# A nanobody on a Flavobacterium DNA alkylation repair protein

The nanobody covers a mostly helical surface of this Flavobacterium DNA alkylation repair protein, where charged side chains mingle with leucines. All structures and binding effects here are model predictions, and experiments might disagree.

Target, possibly a single domain: MNFISSLEKTFKYNSNVENAVAMSKYMRNLFPFFGIKTNDRRQILKKLWKANQQEVSLNVREIALELFQKQQREFHYCAVEILIQELNRKYIKEDIQLIEKLIITNSWWDNVDFWPNIYWETIYCNSLEKRIP

Starting nanobody: QVQLQESGGGLVQPGGSLRLSCAASGSIKYVYRLGWYRQAPGKQREQVATIDVLGTTDYADSVKGRFTISRDNAKNTVYLQMNSLKPEDTAVYYCNALWFGRGNRRYDSWGQGTQVTVSS

Here is the predicted structure of the unmutated complex.
């Protein structure tokens, strides 16, 4: 897809080895990183998302799943952000199960710094209680 | 759209083993959840095992330790290895896929089923 290839190309271009080592060490070496700090990662994501908005909106789950299956952690953060924003008020039960695993069960607790527990609980509750049949 | 076809069912003695296969007509790499379900005569269809896109598995209590679900994305196939089979495992086994098509449309795909009979 155009969006994913553009994101990967831009992340590779903006890689920083010293940051990548530090970020990986902070995460107990569980994940490799490109070394792109949060503000820069979000600006890159926002720009490419806007430039490819229809592609992302039409293929949100496929894009997020492909990003999640990549090695570098910056892709995983992008997958979570895309799922949360594009699926707002459109979640099904299986989306919540996937997001729960991404955030809670496998060392995704560092995402809590970017996603307050109240925000996550609101998404979870809205999708379970207000699910559109 | 993903179409599913089960194979590998049959008659087996108690304590025996079978391996079920489910061939998909398209890529399963991004299928949200793959699973095996079974239905015995006069009973409701029940979940046996699922494997999600992250590789996380879930098993019914009655089959834990005896059954193993796995997937081969290169062959677009999901498997159920069934060991230590019991007469109560007798059922039609169905492959299931939850996936999303263009426009975020949800699809639940089911195979036609394969009979497993565990009998002396």
């Amino acid at each position: 897809m155009n969006f994913i290839s553009s994101l990967e190309k831009t992340f590779k271009y903006n890689s920083n080895v010293e940051n990548a080592v530090a970020m990986s060490k902070y995460m107990r070496n569980l994940f490799p990183f490109f070394g792109i700090k949060t503000n820069d990662r979000r600006q890159i994501l926002k720009k490419l998302w806007k430039a490819n908005q229809q592609e992302v909106s039409l293929n949100v789950r496929e894009i997020a799943l492909e990003l999640f299956q990549k090695q570098q952690r910056e892709f995983h953060y992008c997958a979570v952000e895309i799922l949360i924003q594009e699926l707002n008020r459109k979640y099904i039960k299986e989306d919540i199960q996937l997001i729960e695993k991404l955030i809670i069960t496998n060392s995704w607790w560092d995402n809590v710094d970017f996603w307050p527990n109240i925000y996550w609980e609101t998404i979870y509750c809205n999708s379970l209680e207000k699910r559109i049949p | 759209q993903v179409q599913l076809q089960e194979s590998g069912g049959g008659l087996v003695q108690p304590g025996g083993s079978l391996r079920l296969s489910c061939a998909a007509s398209g890529s399963i790499k991004y299928v949200y959840r793959l699973g095996w379900y079974r239905q015995a005569p006069g009973k409701q269809r029940e979940q046996v095992a699922t494997i999600d896109v992250l590789g996380t598995t879930d098993y019914a209590d009655s089959v834990k330790g005896r059954f193993t679900i796995s997937r081969d994305n290169a062959k677009n196939t999901v498997y159920l290895q069934m060991n230590s089979l019991k007469p109560e495992d007798t059922a039609v086994y169905y492959c299931n896929a939850l996936w999303f098509g263009r426009g975020n449309r949800r699809y639940d795909s089911w195979g036609q089923g394969t009979q497993v009979t565990v009998s002396s």

Numbering is sequential along each chain, with no antibody scheme. Each candidate is built from and compared with the reference, the best design so far. Replacements are always in the binder.

## CDR1 and CDR3 around target Glu94

Problem: Binder Leu98 packs against target Glu94. Is p.Leu98Gln predicted to bind more poorly than the reference?

Solution: Yes, it is a poorer binder in the model, with no reliable pose. Leucine may cover the carbon stem of Glu94 better than a polar amide can.

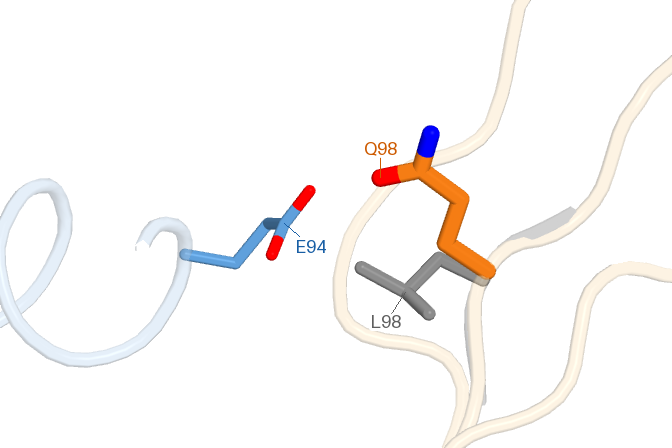
The p.Leu98Gln variant is laid onto the earlier pose near target Glu94, with the old side chain gray, the new one orange and target residues blue. In every panel, a dashed line is a polar contact in that particular model; some don't hold up in repeat predictions, and the text doesn't count them.

Problem: Binder Tyr32 touches target Arg61, Leu65, Glu94, Asp95 and Leu98, and hydrogen-bonds to Asp95. Is p.Tyr32Phe expected to strengthen, weaken or preserve binding?

Solution: It weakens binding, by this estimate, and the placement becomes uncertain. Only the hydroxyl is removed, suggesting that the bond to Asp95 matters.

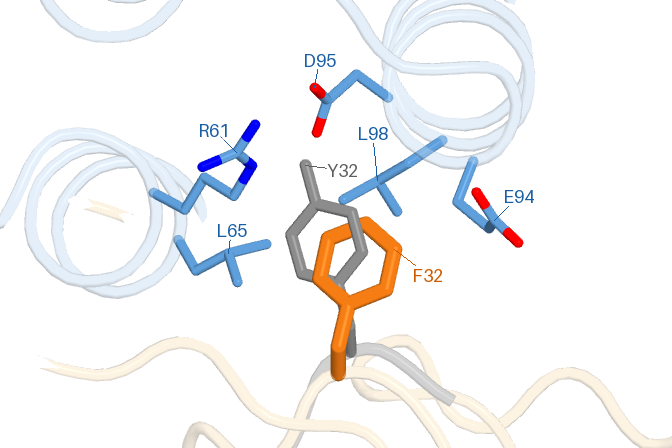
Replacement p.Tyr32Phe is shown with target Arg61, Leu65, Glu94, Asp95 and Leu98.

Problem: Binder Phe100 rests on target Arg61 and Ile92. Is p.Phe100Gln a predicted gain, loss or neutral change?

Solution: A predicted loss, without a dependable pose. Glutamine lacks the flat, nonpolar face that probably suits both arginine and isoleucine.

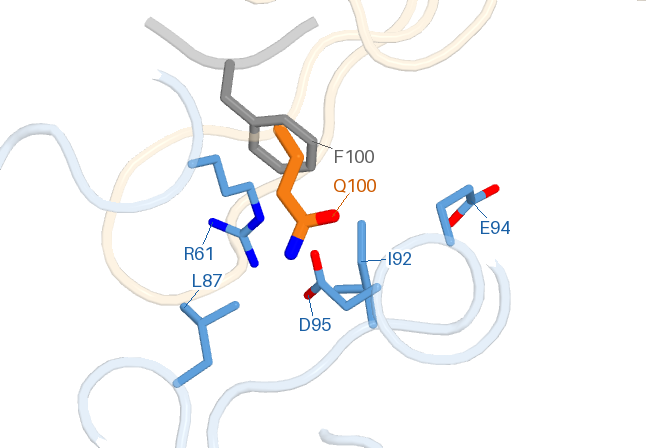
The p.Phe100Gln variant is laid onto the earlier pose near target Arg61, Ile92 and Glu94.

Problem: Can I order p.Phe100His, changing the same ring beside target Arg61 and Ile92, without worrying about binding?

Solution: No, predicted binding drops, and the model settles on no clear arrangement. Histidine is aromatic but smaller and more polar, so a ring alone seems insufficient.

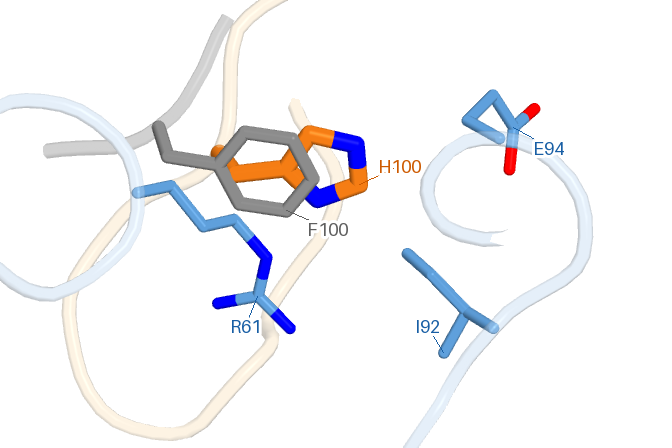
Replacement p.Phe100His is shown with target Arg61, Ile92 and Glu94.

Problem: Binder Asp52 grazes target Lys101, while Phe100 meets target Arg61 and Ile92. How does p.Asp52Tyr/p.Phe100Tyr compare with the reference?

Solution: It is predicted to underperform, with no trustworthy pose. Extra bulk at 52 or a hydroxyl at 100 could be responsible. The starting design remains the reference.

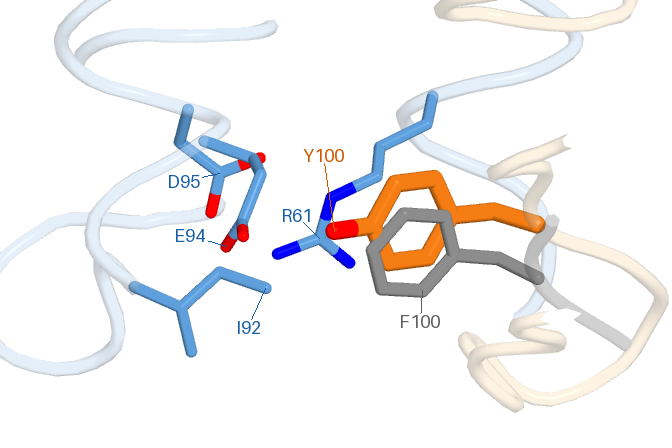
Replacement p.Phe100Tyr is shown with target Arg61, Ile92, Glu94 and Asp95.

## CDR2 and its neighbouring loops

Problem: Binder Asp52 makes only glancing contact with target Lys101. Is p.Asp52Leu predicted to be a poorer binder?

Solution: No, it is a far better binder in the model and becomes the reference. Leu52 packs against target Glu94 and Gln97. Binder Lys29 gains contact with target Gln69, while binder Thr56 leaves Lys101. Swapping a negative charge near Glu94 for a nonpolar group plausibly relieves repulsion and improves packing.

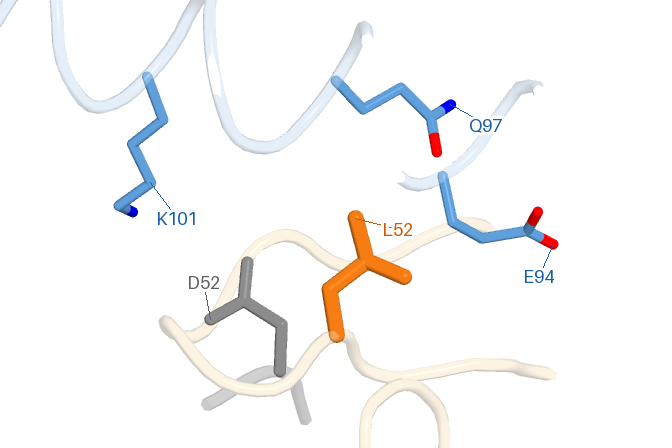
Replacement p.Asp52Leu is shown with target Glu94, Gln97 and Lys101.

Problem: Binder Tyr32 bonds to target Asp95 amid its packing contacts, and binder Arg102 brushes target Leu58 and Asn59. Is p.Tyr32Ile/p.Arg102Tyr expected to strengthen, weaken or preserve binding?

Solution: It weakens binding greatly, by this estimate, and no convincing pose emerges. Isoleucine offers neither ring nor hydroxyl, a plausible cause, though Tyr102 may contribute.

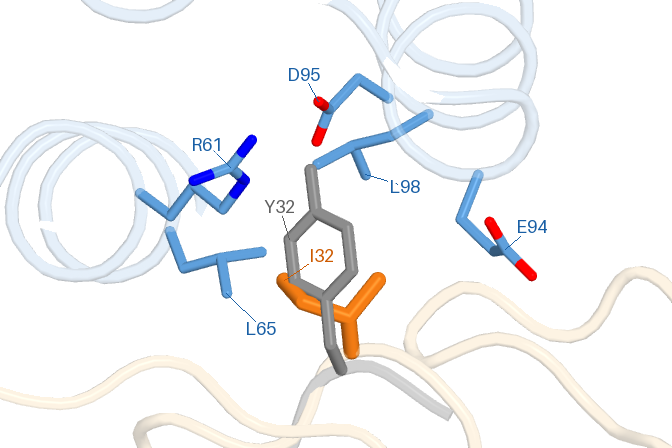
Replacement p.Tyr32Ile is shown with target Arg61, Leu65, Glu94, Asp95 and Leu98.

Problem: Binder Tyr30 lies against target Leu65, Glu66 and Gln69. Is p.Tyr30Lys a predicted gain, loss or neutral change?

Solution: Roughly neutral in the model, so the reference stays. Lys30 forms a salt bridge with target Glu62, which may just offset the lost packing.

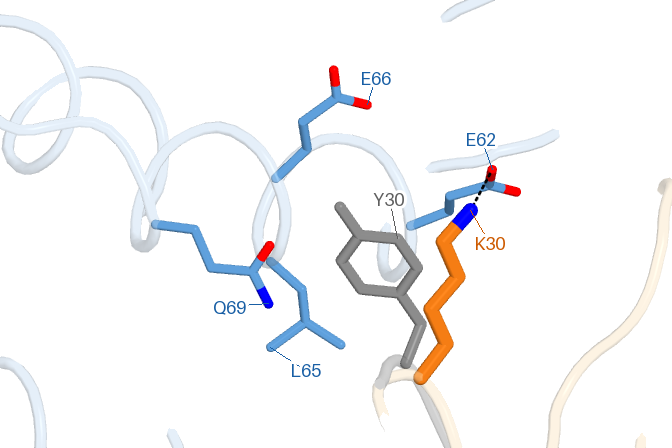
Replacement p.Tyr30Lys is shown with target Glu62, Leu65, Glu66 and Gln69.

Problem: Binder Leu52 contacts target Glu94 and Gln97, and binder Phe100 contacts target Arg61 and Ile92. Can I order p.Leu52His/p.Phe100Asp without risking binding?

Solution: No, predicted binding drops sharply, leaving the pose unresolved. Two nonpolar contacts turn polar together, and their effects cannot be separated.

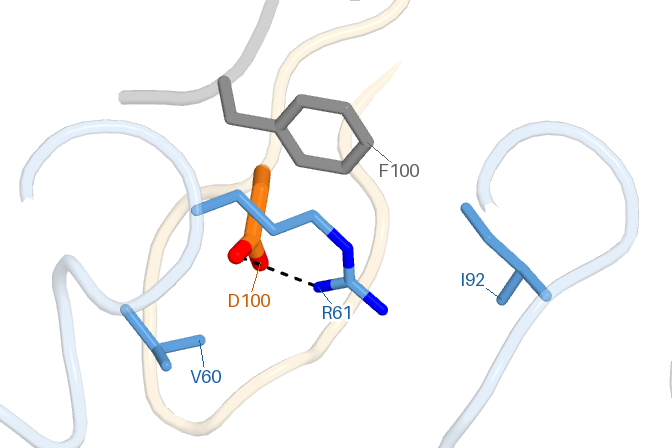
Replacement p.Phe100Asp is shown with target Val60, Arg61 and Ile92.

## The target's Ile92 and Glu94 region

Problem: Binder Arg33 packs on target Glu94 and forms a salt bridge with it, while binder Trp99 has no steady target contact. How does p.Arg33Lys/p.Trp99Thr compare with the reference?

Solution: It is predicted to outperform the reference, and both replacements carry forward. Lys33 keeps both interactions, Thr99 likewise lacks a steady partner, and binder Tyr30 loses target Glu66. These contacts explain neither the gain nor which replacement supplies it.

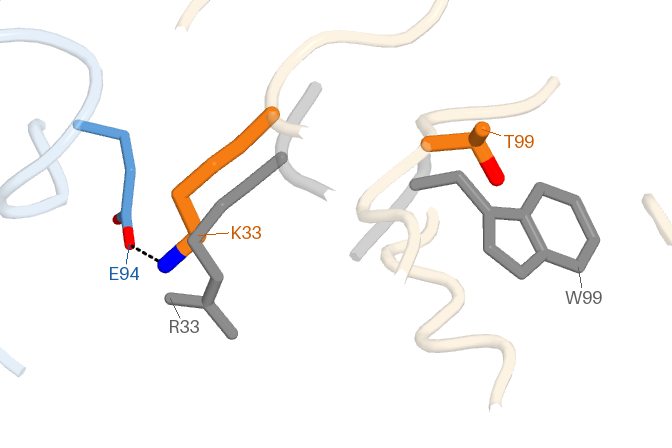
Replacements p.Arg33Lys/p.Trp99Thr are shown with target Glu94.

Problem: Binder Leu98 sits against target Glu94. Is p.Leu98Arg predicted to be a poorer binder?

Solution: Yes, far poorer in the model, with no credible placement. Although arginine complements glutamate in charge, this result and the glutamine one suggest a need for compact, nonpolar packing.

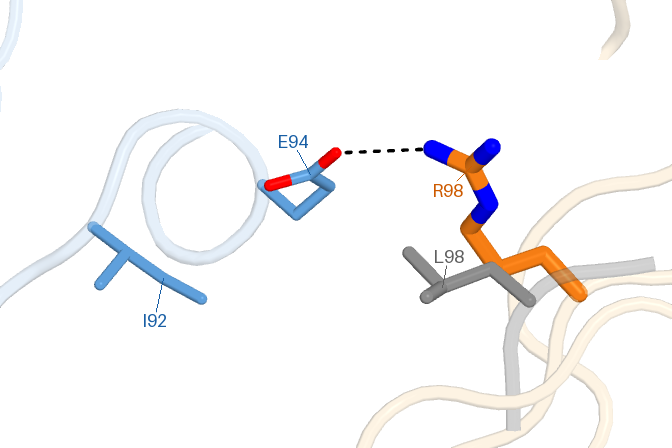
Replacement p.Leu98Arg is shown with target Ile92 and Glu94.

Problem: Binder Lys33 packs and pairs with target Glu94, while binder Arg102 skims target Leu58, Asn59 and Glu62. Is p.Lys33Tyr/p.Arg102Ser expected to strengthen, weaken or preserve binding?

Solution: It weakens binding, by this estimate. Tyr33 packs on Glu94 and hydrogen-bonds to target Gln97 and the backbone of target Glu94 and Leu98. Ser102 bonds to Asn59. Binder Leu52 shifts from Glu94 and Gln97 to target Leu98 and Lys101, binder Leu54 loses target Leu98, and binder Tyr30 regains target Glu66. The new bonds may not repay the lost salt bridge and disturbed packing, but neither replacement is tested alone.

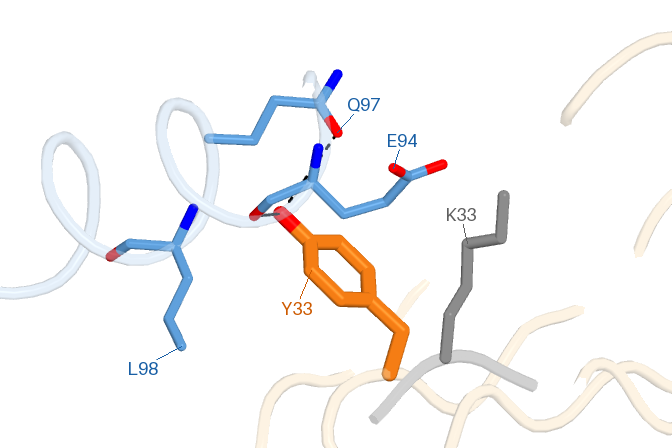
Replacement p.Lys33Tyr is shown with target Glu94, Gln97 and Leu98.

Problem: Binder Arg106 only just reaches target Ile92. Is p.Arg106Thr a predicted gain, loss or neutral change?

Solution: A predicted loss. Thr106 has no lasting contact, though binder Asn104 now touches target Val60. Such small changes leave the cause unclear; arginine's reach or charge may help.

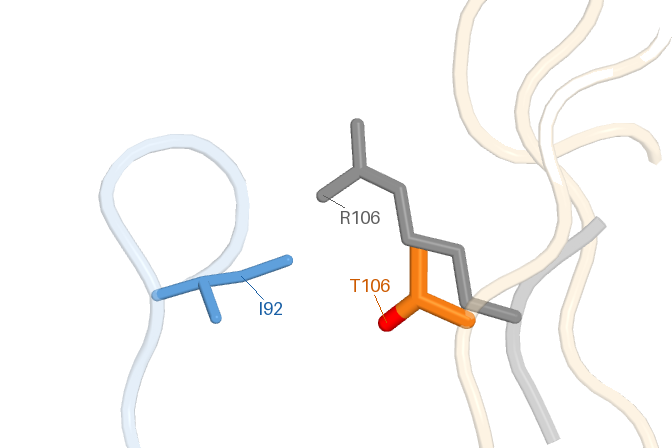
Replacement p.Arg106Thr is shown with target Ile92.

## CDR1 along target Arg61 and Leu65

Problem: Binder Tyr30 now packs against target Leu65 and Gln69. Can I order p.Tyr30Leu without worrying about binding?

Solution: Yes, predicted binding improves, and this candidate becomes the reference. Leu30 packs on target Arg61, Glu62 and Leu65. Binder Lys29 now touches Glu62 and hydrogen-bonds to target Asn59 and the Leu58 backbone. Binder Tyr32 loses Leu65, and binder Gly103 and Asn104 lose their bonds to the backbone of target Leu58 and Ser57, respectively. A compact nonpolar side chain may let CDR1 settle better than tyrosine or lysine allows.

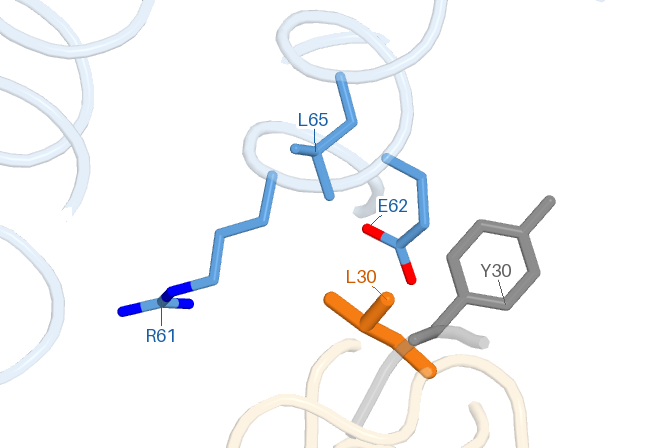
For p.Tyr30Leu, the old binder is laid onto the new pose beside target Arg61, Glu62 and Leu65.

Problem: Binder Tyr32 touches target Arg61, Glu94, Asp95 and Leu98, and bonds to Asp95. How does p.Tyr32His compare with the reference?

Solution: It is predicted to underperform. His32 keeps the hydrogen bond but packs only on target Glu94 and Leu98. Binder Phe100 regains target Ile92, while binder Lys29 loses a salt bridge with target Glu62. Taken with the phenylalanine result, this suggests that the position needs both a hydrogen bond and a large ring.

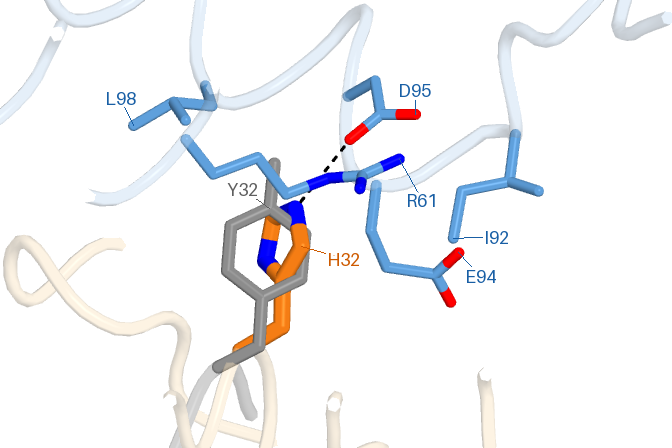
Replacement p.Tyr32His is shown with target Arg61, Ile92, Glu94, Asp95 and Leu98.

## The whole interface

The best design carries p.Tyr30Leu/p.Arg33Lys/p.Asp52Leu/p.Trp99Thr. It is predicted to bind far better than the starting nanobody, with moderate confidence in the modelled interface.

Final sequence: QVQLQESGGGLVQPGGSLRLSCAASGSIKLVYKLGWYRQAPGKQREQVATILVLGTTDYADSVKGRFTISRDNAKNTVYLQMNSLKPEDTAVYYCNALTFGRGNRRYDSWGQGTQVTVSS

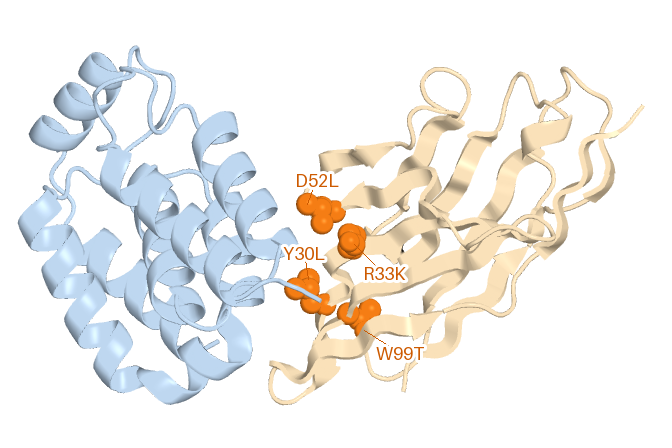
The final complex shows the target in pale blue, the binder in pale orange and side chains differing from the start as orange spheres.

The predictions favor a binder that surrounds target Glu94 with leucines at 52 and 98 and a positive charge at 33. They favor tyrosine at binder 32 for bonding to target Asp95, phenylalanine at 100 against target Arg61, and leucine at 30 against target Arg61, Glu62 and Leu65. Binder Lys29 pairs with Glu62 and Arg106 reaches target Ile92. Binder Val53 and Leu54, never varied, meet target Leu65, with Leu54 also covering target Phe68, Leu98, Lys101 and Leu102.

The predictions discourage aspartate at binder 52, polar replacements at 98 or 100, shortening 106 to threonine, and giving up either the ring or the hydroxyl at 32. Even on this charged surface, they often favor nonpolar packing against the stems of charged residues.